The target is a bacterial TfoX/Sxy family protein.

Target sequence: MSPARAMFGGYGLYRHDIFFGIIHKGRLYFKTDRITAARYRDRGMKPFKPSAAQTLKNYYEVPVEVLEVADELTAWASQATQR

Starting minibinder: MDKEKILKIMEKALKAAENDEEGMKKFASYLAKLLGVDNPEIIYEIFKEIDSKQRKRILRVFIIVFPP

Modelled complex:
Amino acid sequence: MSPARAMFGGYGLYRHDIFFGIIHKGRLYFKTDRITAARYRDRGMKPFKPSAAQTLKNYYEVPVEVLEVADELTAWASQATQR
Amino acid sequence: MDKEKILKIMEKALKAAENDEEGMKKFASYLAKLLGVDNPEIIYEIFKEIDSKQRKRILRVFIIVFPP
Repeated sequence: MSPARAMFGGYGLYRHDIFFGIIHKGRLYFKTDRITAARYRDRGMKPFKPSAAQTLKNYYEVPVEVLEVADELTAWASQATQR
Repeated sequence: MDKEKILKIMEKALKAAENDEEGMKKFASYLAKLLGVDNPEIIYEIFKEIDSKQRKRILRVFIIVFPP
């Protein structure tokens, strides 16, 4: 099973067939719900916008400080891969 | 095995491979095998399009998030 597929001019990331993230123009986005999105917004992150006309409100850019700390990355990724 | 140990090994392999297209293709193949994925070309394409700092971060995602 492929962990990645081309989409939106970037790549969609899958774990156990769950679409949990997007890499687009060097930025990484994770799937969110209405509750978890607040954690991203509190860090100043914005939703994924692949074009001027399209915004995917349930995917937010992952803060760099999360990406660089293994325990943080594990926790945030776990939320993104659970649905 | 220990994810921190695996990550250190893979970060060294990535750094050694970064300035050579053949090296990056071999790295992508090795990472695909480690993750149990069947298409190393898409891993290569992902890493090819991002800079060295972001490559380390994306590698962390692959090592920490993808393994069973």

All structures here are computed rather than measured, so every effect on binding is a prediction.

## Candidate 1

Is the interaction with the target likely to be reinforced by Ile42Leu/Ile50Leu? No, it is likely left about as it is. Leu42 keeps the target's Ala4 and Tyr11 but loses Arg5, while Leu50, like isoleucine, only grazes target Gly26. These similar hydrophobic side chains seem to do similar jobs. The starting design remains the running best.

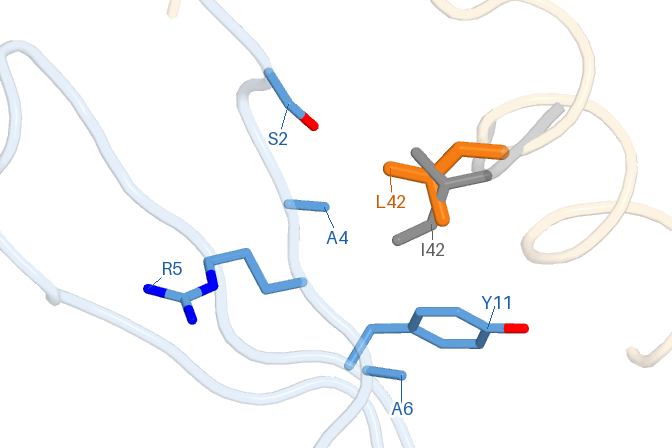
Ile42Leu near target Ala4, Arg5 and Tyr11, with the old side chain gray, the new one orange and target residues blue. These views use one predicted model apiece and draw its polar contacts as dashes; the discussion ignores those that don't recur across predictions.

## Candidate 2

Is Arg60Phe likely to hurt the interaction? Yes, it likely does. In the binder's fourth helix, Arg60 only brushes the target, whereas phenylalanine lies against target Leu67, Glu68, Val69, Ala70 and Leu73. Binder Ile64 loses target Ala70, but the contacts do not clearly explain the decline. Arg60 stays.

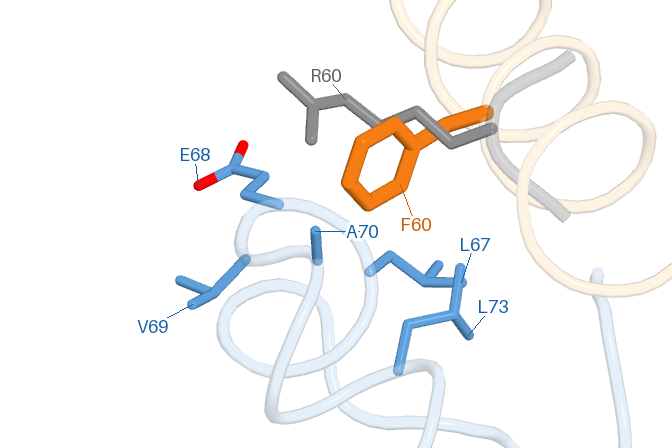
Arg60Phe beside target Leu67 to Ala70 and Leu73.

## Candidate 3

If Gln54Ser/Pro67Met were the only difference from the running best, would binding remain the same? No, it is predicted to increase. Ser54, in the fourth helix, keeps glutamine's hydrogen bond to the backbone of target Gly26 and also nestles against that residue. Met67, in the binder's tail, gives up proline's backbone hydrogen bond to target Arg15 and finds no lasting partner.

Meanwhile, binder Arg60 gains a hydrogen bond to the backbone of target Leu67, and binder Arg57 loses its salt bridge to target Glu68. Neither replacement can be credited alone here, and both enter the running best.

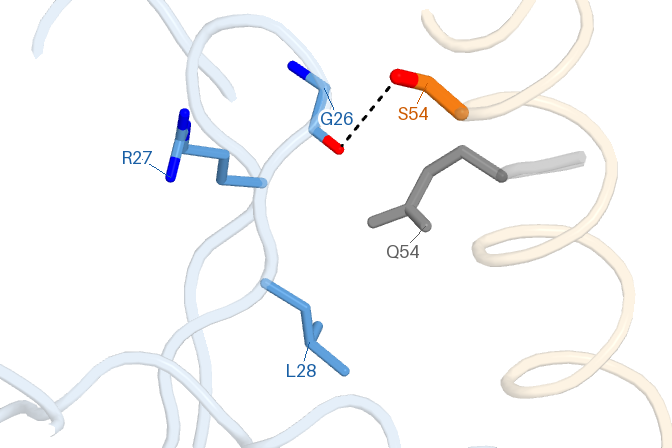
Gln54Ser beside target Gly26, Arg27 and Leu28.

## Candidate 4

Does the Asp38Tyr/Arg60Phe variant hold onto the target as well as before? No, it is predicted to hold far less well. Loop residue Asp38 hardly reaches target Met1, while tyrosine touches target Pro3 and Ala4 and hydrogen-bonds to the Pro3 backbone. Phe60 trades arginine's hydrogen bonds to the backbone of target Leu67 and Glu68 for broader nonpolar contact. That trade may be costly, though the two effects cannot be separated. Neither replacement is kept.

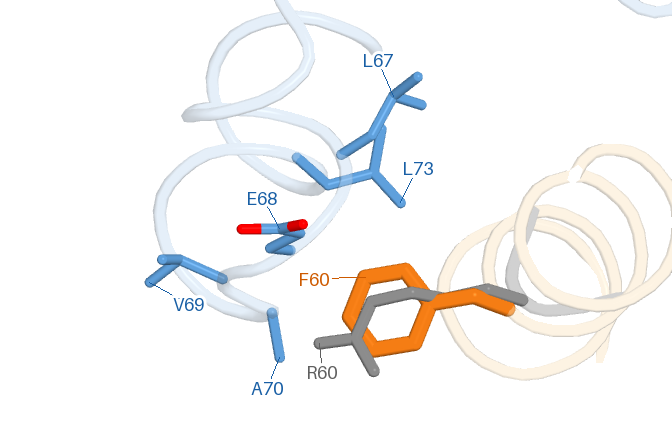
Arg60Phe with target Leu67, Glu68, Ala70 and Leu73.

## Candidate 5

If the binder carried Phe66Leu, would its binding get stronger? Yes, the prediction is that it would. At the end of the fourth helix, leucine keeps the target's Pro3 and Phe20 and exchanges Tyr14 for Arg15. Binder Ile58 and Val61 also come to touch target Leu28, suggesting that the smaller side chain lets the helix settle more snugly. Leu66 joins the running best.

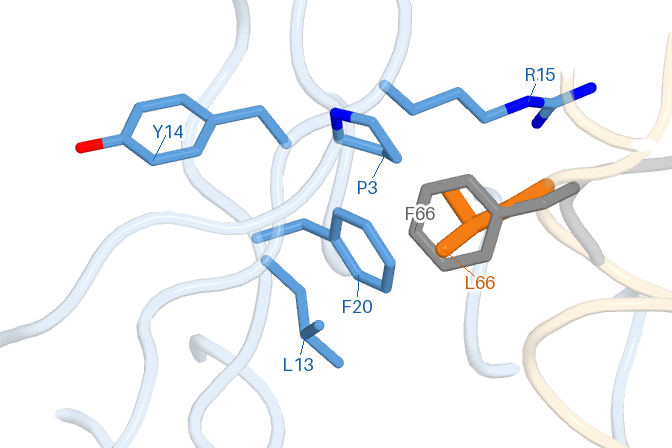
Phe66Leu among target Pro3, Tyr14, Arg15 and Phe20.

## Candidate 6

Is the interaction likely to be reinforced by Ser54Gln? No, it is likely undermined. Glutamine still hydrogen-bonds to the backbone of target Gly26 but lacks serine's close fit, and binder Val61 loses target Leu28. The salt bridge from binder Arg57 to target Glu68 returns without making up the difference. This reversal isolates position 54 and suggests that a short side chain suits the glycine loop. Ser54 stays.

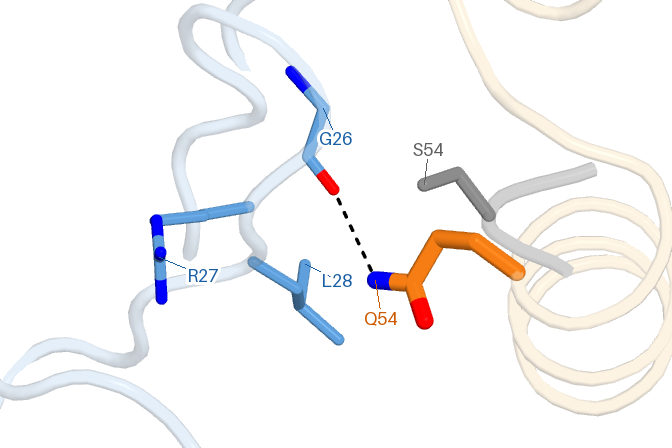
Ser54Gln next to target Gly26 and Leu28.

## Candidate 7

Would Arg60Gln be likely to hurt the interaction? Yes, and probably severely. Glutamine retains the hydrogen bond to the backbone of target Leu67 and touches target Leu73, but loses both the hydrogen bond and the close contact with target Glu68. Arginine's reach and positive charge plausibly suit this acidic spot better than a shorter, neutral amide. Arg60 is retained.

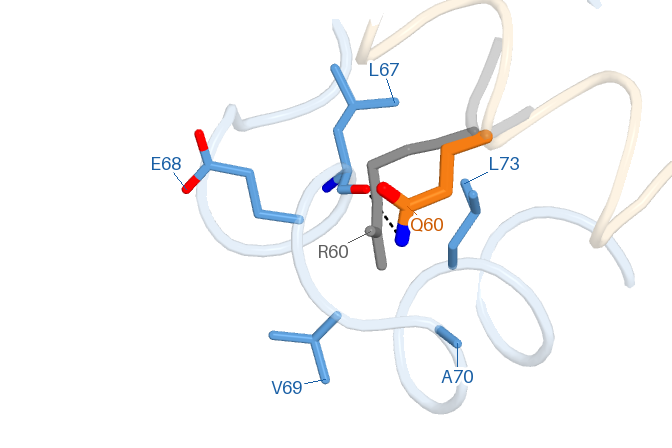
Arg60Gln near target Leu67, Glu68 and Leu73.

## Candidate 8

With Arg60Met/Phe62Tyr as the only difference, would binding remain the same? No, it is expected to fall sharply. Met60 touches target Leu67 and Leu73 but cannot supply arginine's hydrogen bonds. On the same helix, Phe62 rests against target Leu13 and Ile23, whereas the more polar tyrosine meets target Pro3 instead. The binder shifts position, and its Ile42 leaves target Ala4 and Tyr11. Either replacement could be responsible, and both are dropped.

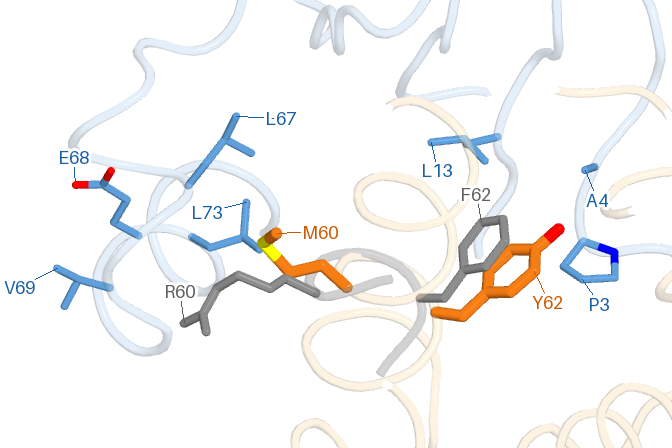
Arg60Met/Phe62Tyr with target Pro3, Leu13, Leu67, Glu68 and Leu73.

## Candidate 9

Does the Val61Trp variant hold on as well as before? No, its predicted hold is far poorer. Val61, midway along the fourth helix, fits against target Leu28 and Leu73. With tryptophan, the binder cannot be placed reliably, so its new contacts are unknown. The large ring is probably too bulky for this hydrophobic site. Val61 stays.

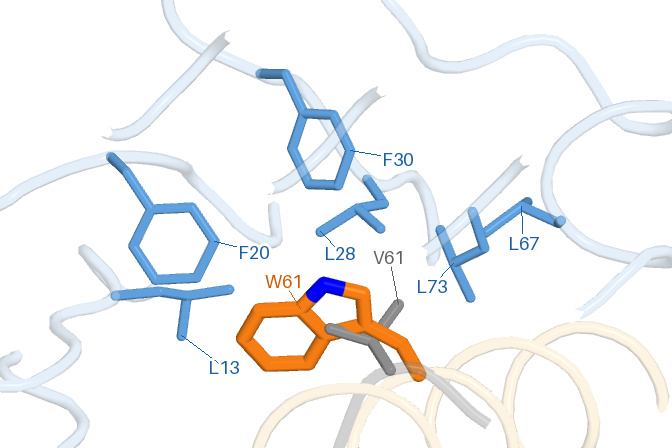
Val61Trp among target Leu13, Phe20, Leu28 and Leu73.

## Candidate 10

If the binder carried Ile46Gln, would binding get stronger? No, it is predicted to weaken greatly. Both side chains touch target Tyr11 from the third helix, but a polar amide is presumably a poorer partner for that ring. Binder residues 42 and 43 gain backbone hydrogen bonds to Tyr11, while binder Ser54 loses its grip on target Gly26, hinting at a wider disturbance. Ile46 is kept.

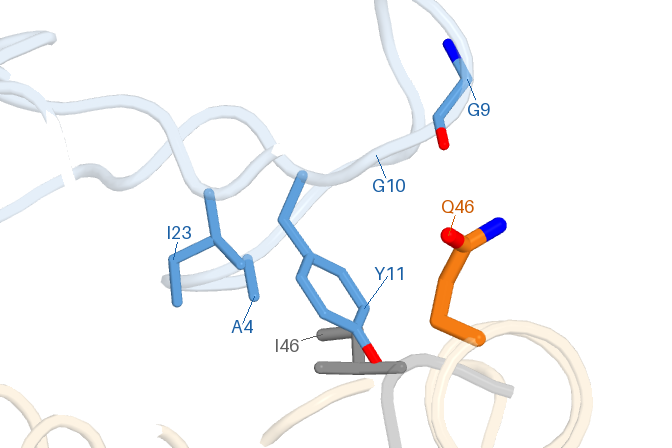
Ile46Gln near target Tyr11 and Ile23.

## Candidate 11

Is Glu4Gln likely to reinforce the interaction? No, it likely leaves it much the same. This residue in the binder's first helix only skims target Ala70 in either form, so its charge appears to matter little. The running best is unchanged.

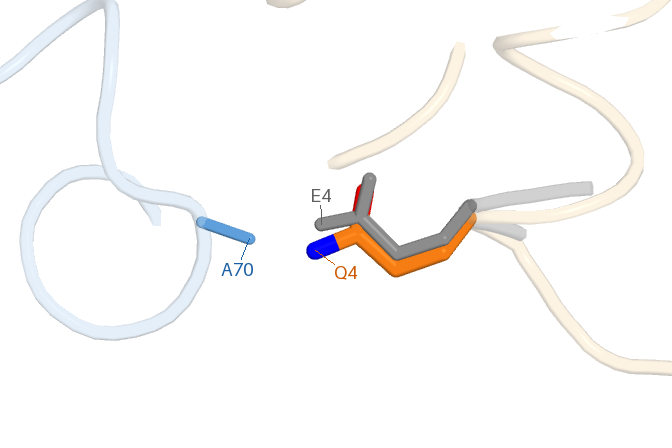
Glu4Gln near target Ala70.

## Candidate 12

Is Glu45Arg likely to harm the interaction? No, it probably stays about the same. Glutamate and arginine alike make only glancing contact with target Tyr11 from the third helix. Binder Glu49 gains a hydrogen bond to Tyr11 and binder Leu66 loses target Pro3, with no clear net effect. The replacement is not adopted.

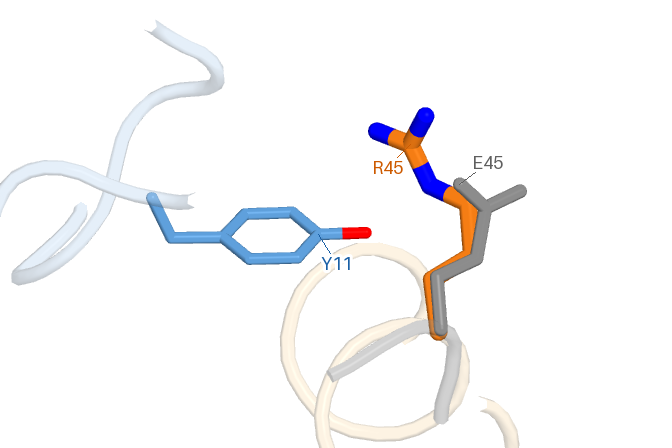
Glu45Arg beside target Tyr11.

## Candidate 13

If Glu45Gln were the only difference, would binding remain the same? Yes, roughly so in the prediction. Glutamine also just brushes target Tyr11, and binder Glu49 again hydrogen-bonds to that tyrosine. Negative, positive and neutral side chains fare alike at position 45, which fits a place on the rim of the interface. Glu45 stays.

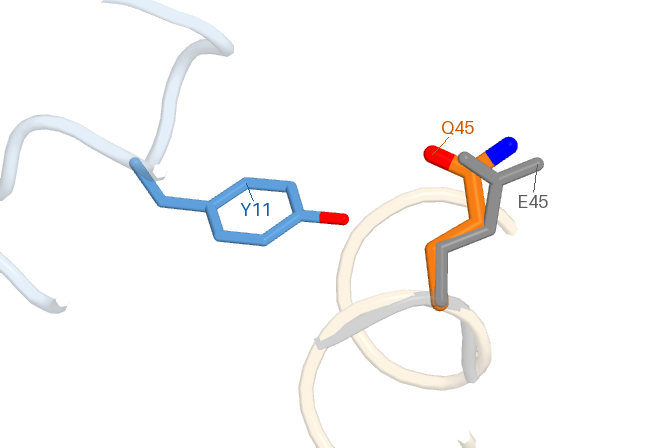
Glu45Gln beside target Tyr11.

## Candidate 14

Does the Arg60Tyr/Val61Thr variant hold on as well as before? No, it is predicted to hold less well. Tyr60 spreads over target Leu67, Glu68, Ala70 and Leu73 and hydrogen-bonds to the Ala70 backbone, giving up arginine's bonds to Leu67 and Glu68. Thr61 keeps target Leu28 but loses Leu73, and it brings a hydroxyl into nonpolar surroundings. Both changes could contribute, and neither is carried forward.

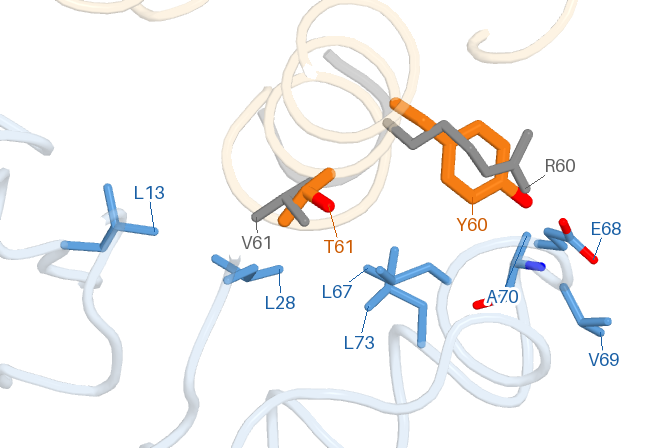
Arg60Tyr/Val61Thr with target Leu28, Leu67, Glu68, Ala70 and Leu73.

## Candidate 15

Would Arg60Phe/Ile64Met make binding stronger? No, it is expected to become much weaker. Phe60 again covers target Leu67 through Ala70 and Leu73 without arginine's hydrogen bonds. A helical turn further on, binder Ile64 touches target Ala70 and Leu73, whereas methionine keeps only Ala70. Phenylalanine has already fared poorly alone, so methionine's share is uncertain. Both are discarded.

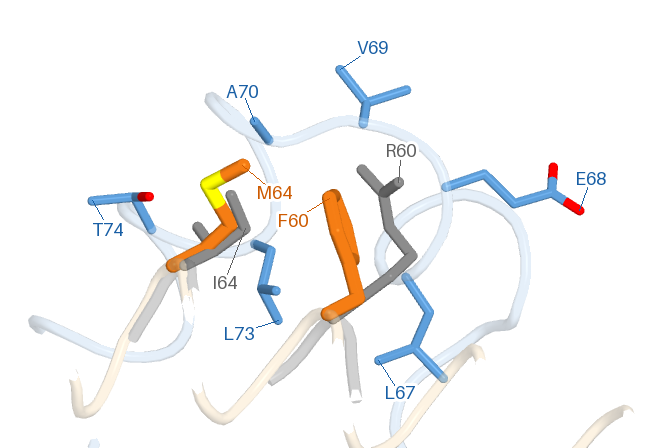
Arg60Phe/Ile64Met along target Leu67, Glu68, Ala70 and Leu73.

## Candidate 16

Is the interaction likely to be reinforced by Ile64Tyr? Yes, it likely is. Tyrosine meets the same target residues as isoleucine, Ala70 and Leu73, while binder Ile58 loses target Leu28 and binder Leu66 loses target Pro3. These contacts do not account for the gain, although a broad ring may cover the target's helix more fully. Tyr64 enters the running best.

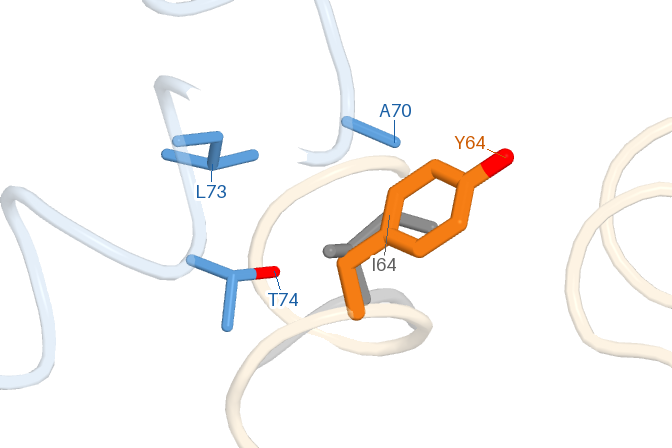
Ile64Tyr against target Ala70, Leu73 and Thr74.

## Candidate 17

Is Ile50Ala/Tyr64Thr likely to hurt the interaction? Yes, it likely weakens it. In the loop before the fourth helix, Ile50 touches target Gly26, a contact that the shorter alanine fails to keep. Thr64 still meets target Ala70 and Leu73, but offers less surface than tyrosine. Binder Arg60 also loses its hydrogen bonds to target Leu67 and Glu68. The blame cannot be divided, and Ile50 and Tyr64 both stay.

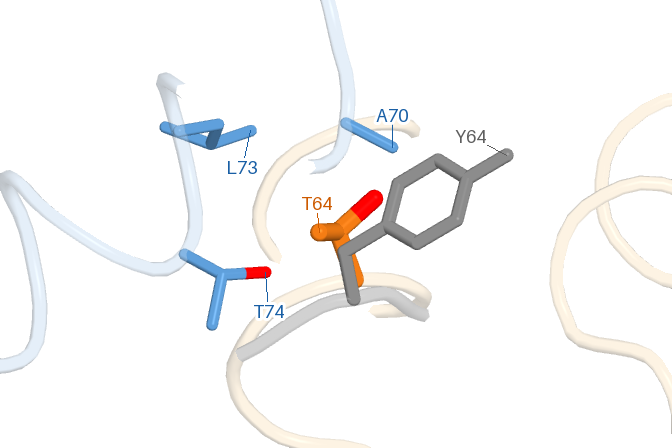
Tyr64Thr beside target Ala70, Leu73 and Thr74.

## Candidate 18

With Lys26Arg as the only difference, would binding remain the same? Yes, it is predicted to be about equal. Neither side chain makes lasting contact with the target from the binder's second helix, and the positive charge is preserved. The running best keeps Lys26.

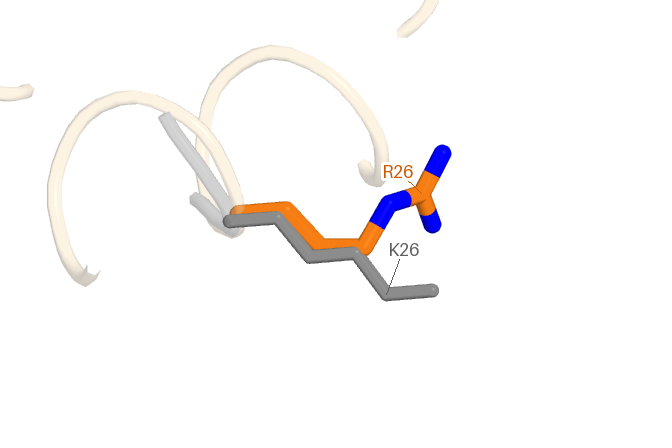
Lys26Arg, with no target residue near enough to draw.

## Candidate 19

Does the Ile42Tyr variant hold on as well as before? No, its predicted hold is weaker. In the third helix, Ile42 touches both Ala4 and Tyr11 of the target, while tyrosine keeps only Tyr11. Binder Leu66 also loses target Arg15. Leucine, tolerated here in an earlier pair, kept Ala4, so the site may prefer a compact aliphatic side chain to a ring. Ile42 stays.

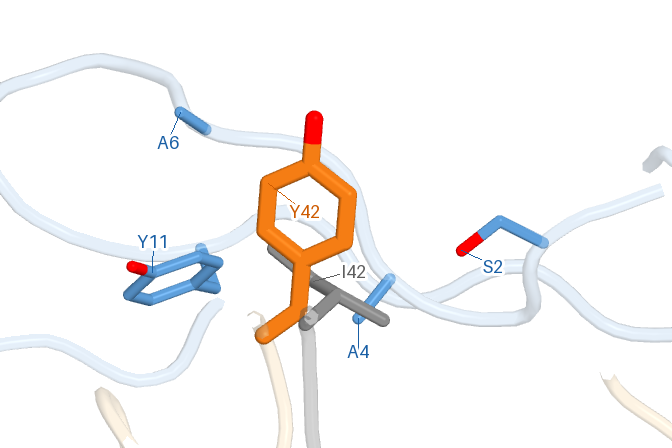
Ile42Tyr near target Ala4 and Tyr11.

## The overall best

Candidate 16 is the best design, carrying Gln54Ser/Ile64Tyr/Phe66Leu/Pro67Met. It is predicted to bind far better than the starting design, and its interface is modelled with confidence.

Final minibinder: MDKEKILKIMEKALKAAENDEEGMKKFASYLAKLLGVDNPEIIYEIFKEIDSKSRKRILRVFIYVLMP

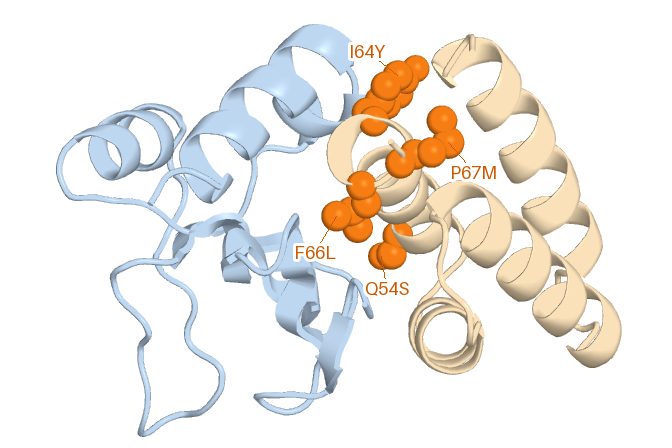
The final complex, with the target pale blue, the binder pale orange and side chains that differ from the start as orange spheres.

## What this target wants from a binder

The predictions favor a largely hydrophobic helix face with side chains of well-matched size. On the binder's fourth helix, that means Ile58 against target Ile23, a small Val61 against Leu28 and Leu73, an aromatic Tyr64 over Ala70 and Leu73, and leucine rather than phenylalanine at 66, beside Arg15 and Phe20. Binder Val65, never varied, touches target Phe20, Leu73 and Ala77 and makes a backbone hydrogen bond to Arg15.

Polar contacts to the target's backbone complete the helix's hold. The predictions favor a short Ser54 at target Gly26 and a long, charged Arg60 at target Leu67 and Glu68. Every candidate that replaces Arg60 fares worse, even when contact is broader. Binder Arg57 lies against target Val64 and Leu67, and its salt bridge to Glu68 appears dispensable.

Beside this helix, the favored side chains are aliphatic: Ile42 and Ile46 against target Tyr11, with Val37 at target Pro3 and Ile50 at target Gly26. Binder positions 4, 26 and 45 seem indifferent to the replacements tried, and Met67 has no demonstrated benefit of its own. The predictions argue most strongly against tryptophan at 61, glutamine at 46 and giving up arginine at 60, and also against tyrosine at 42 and glutamine at 54.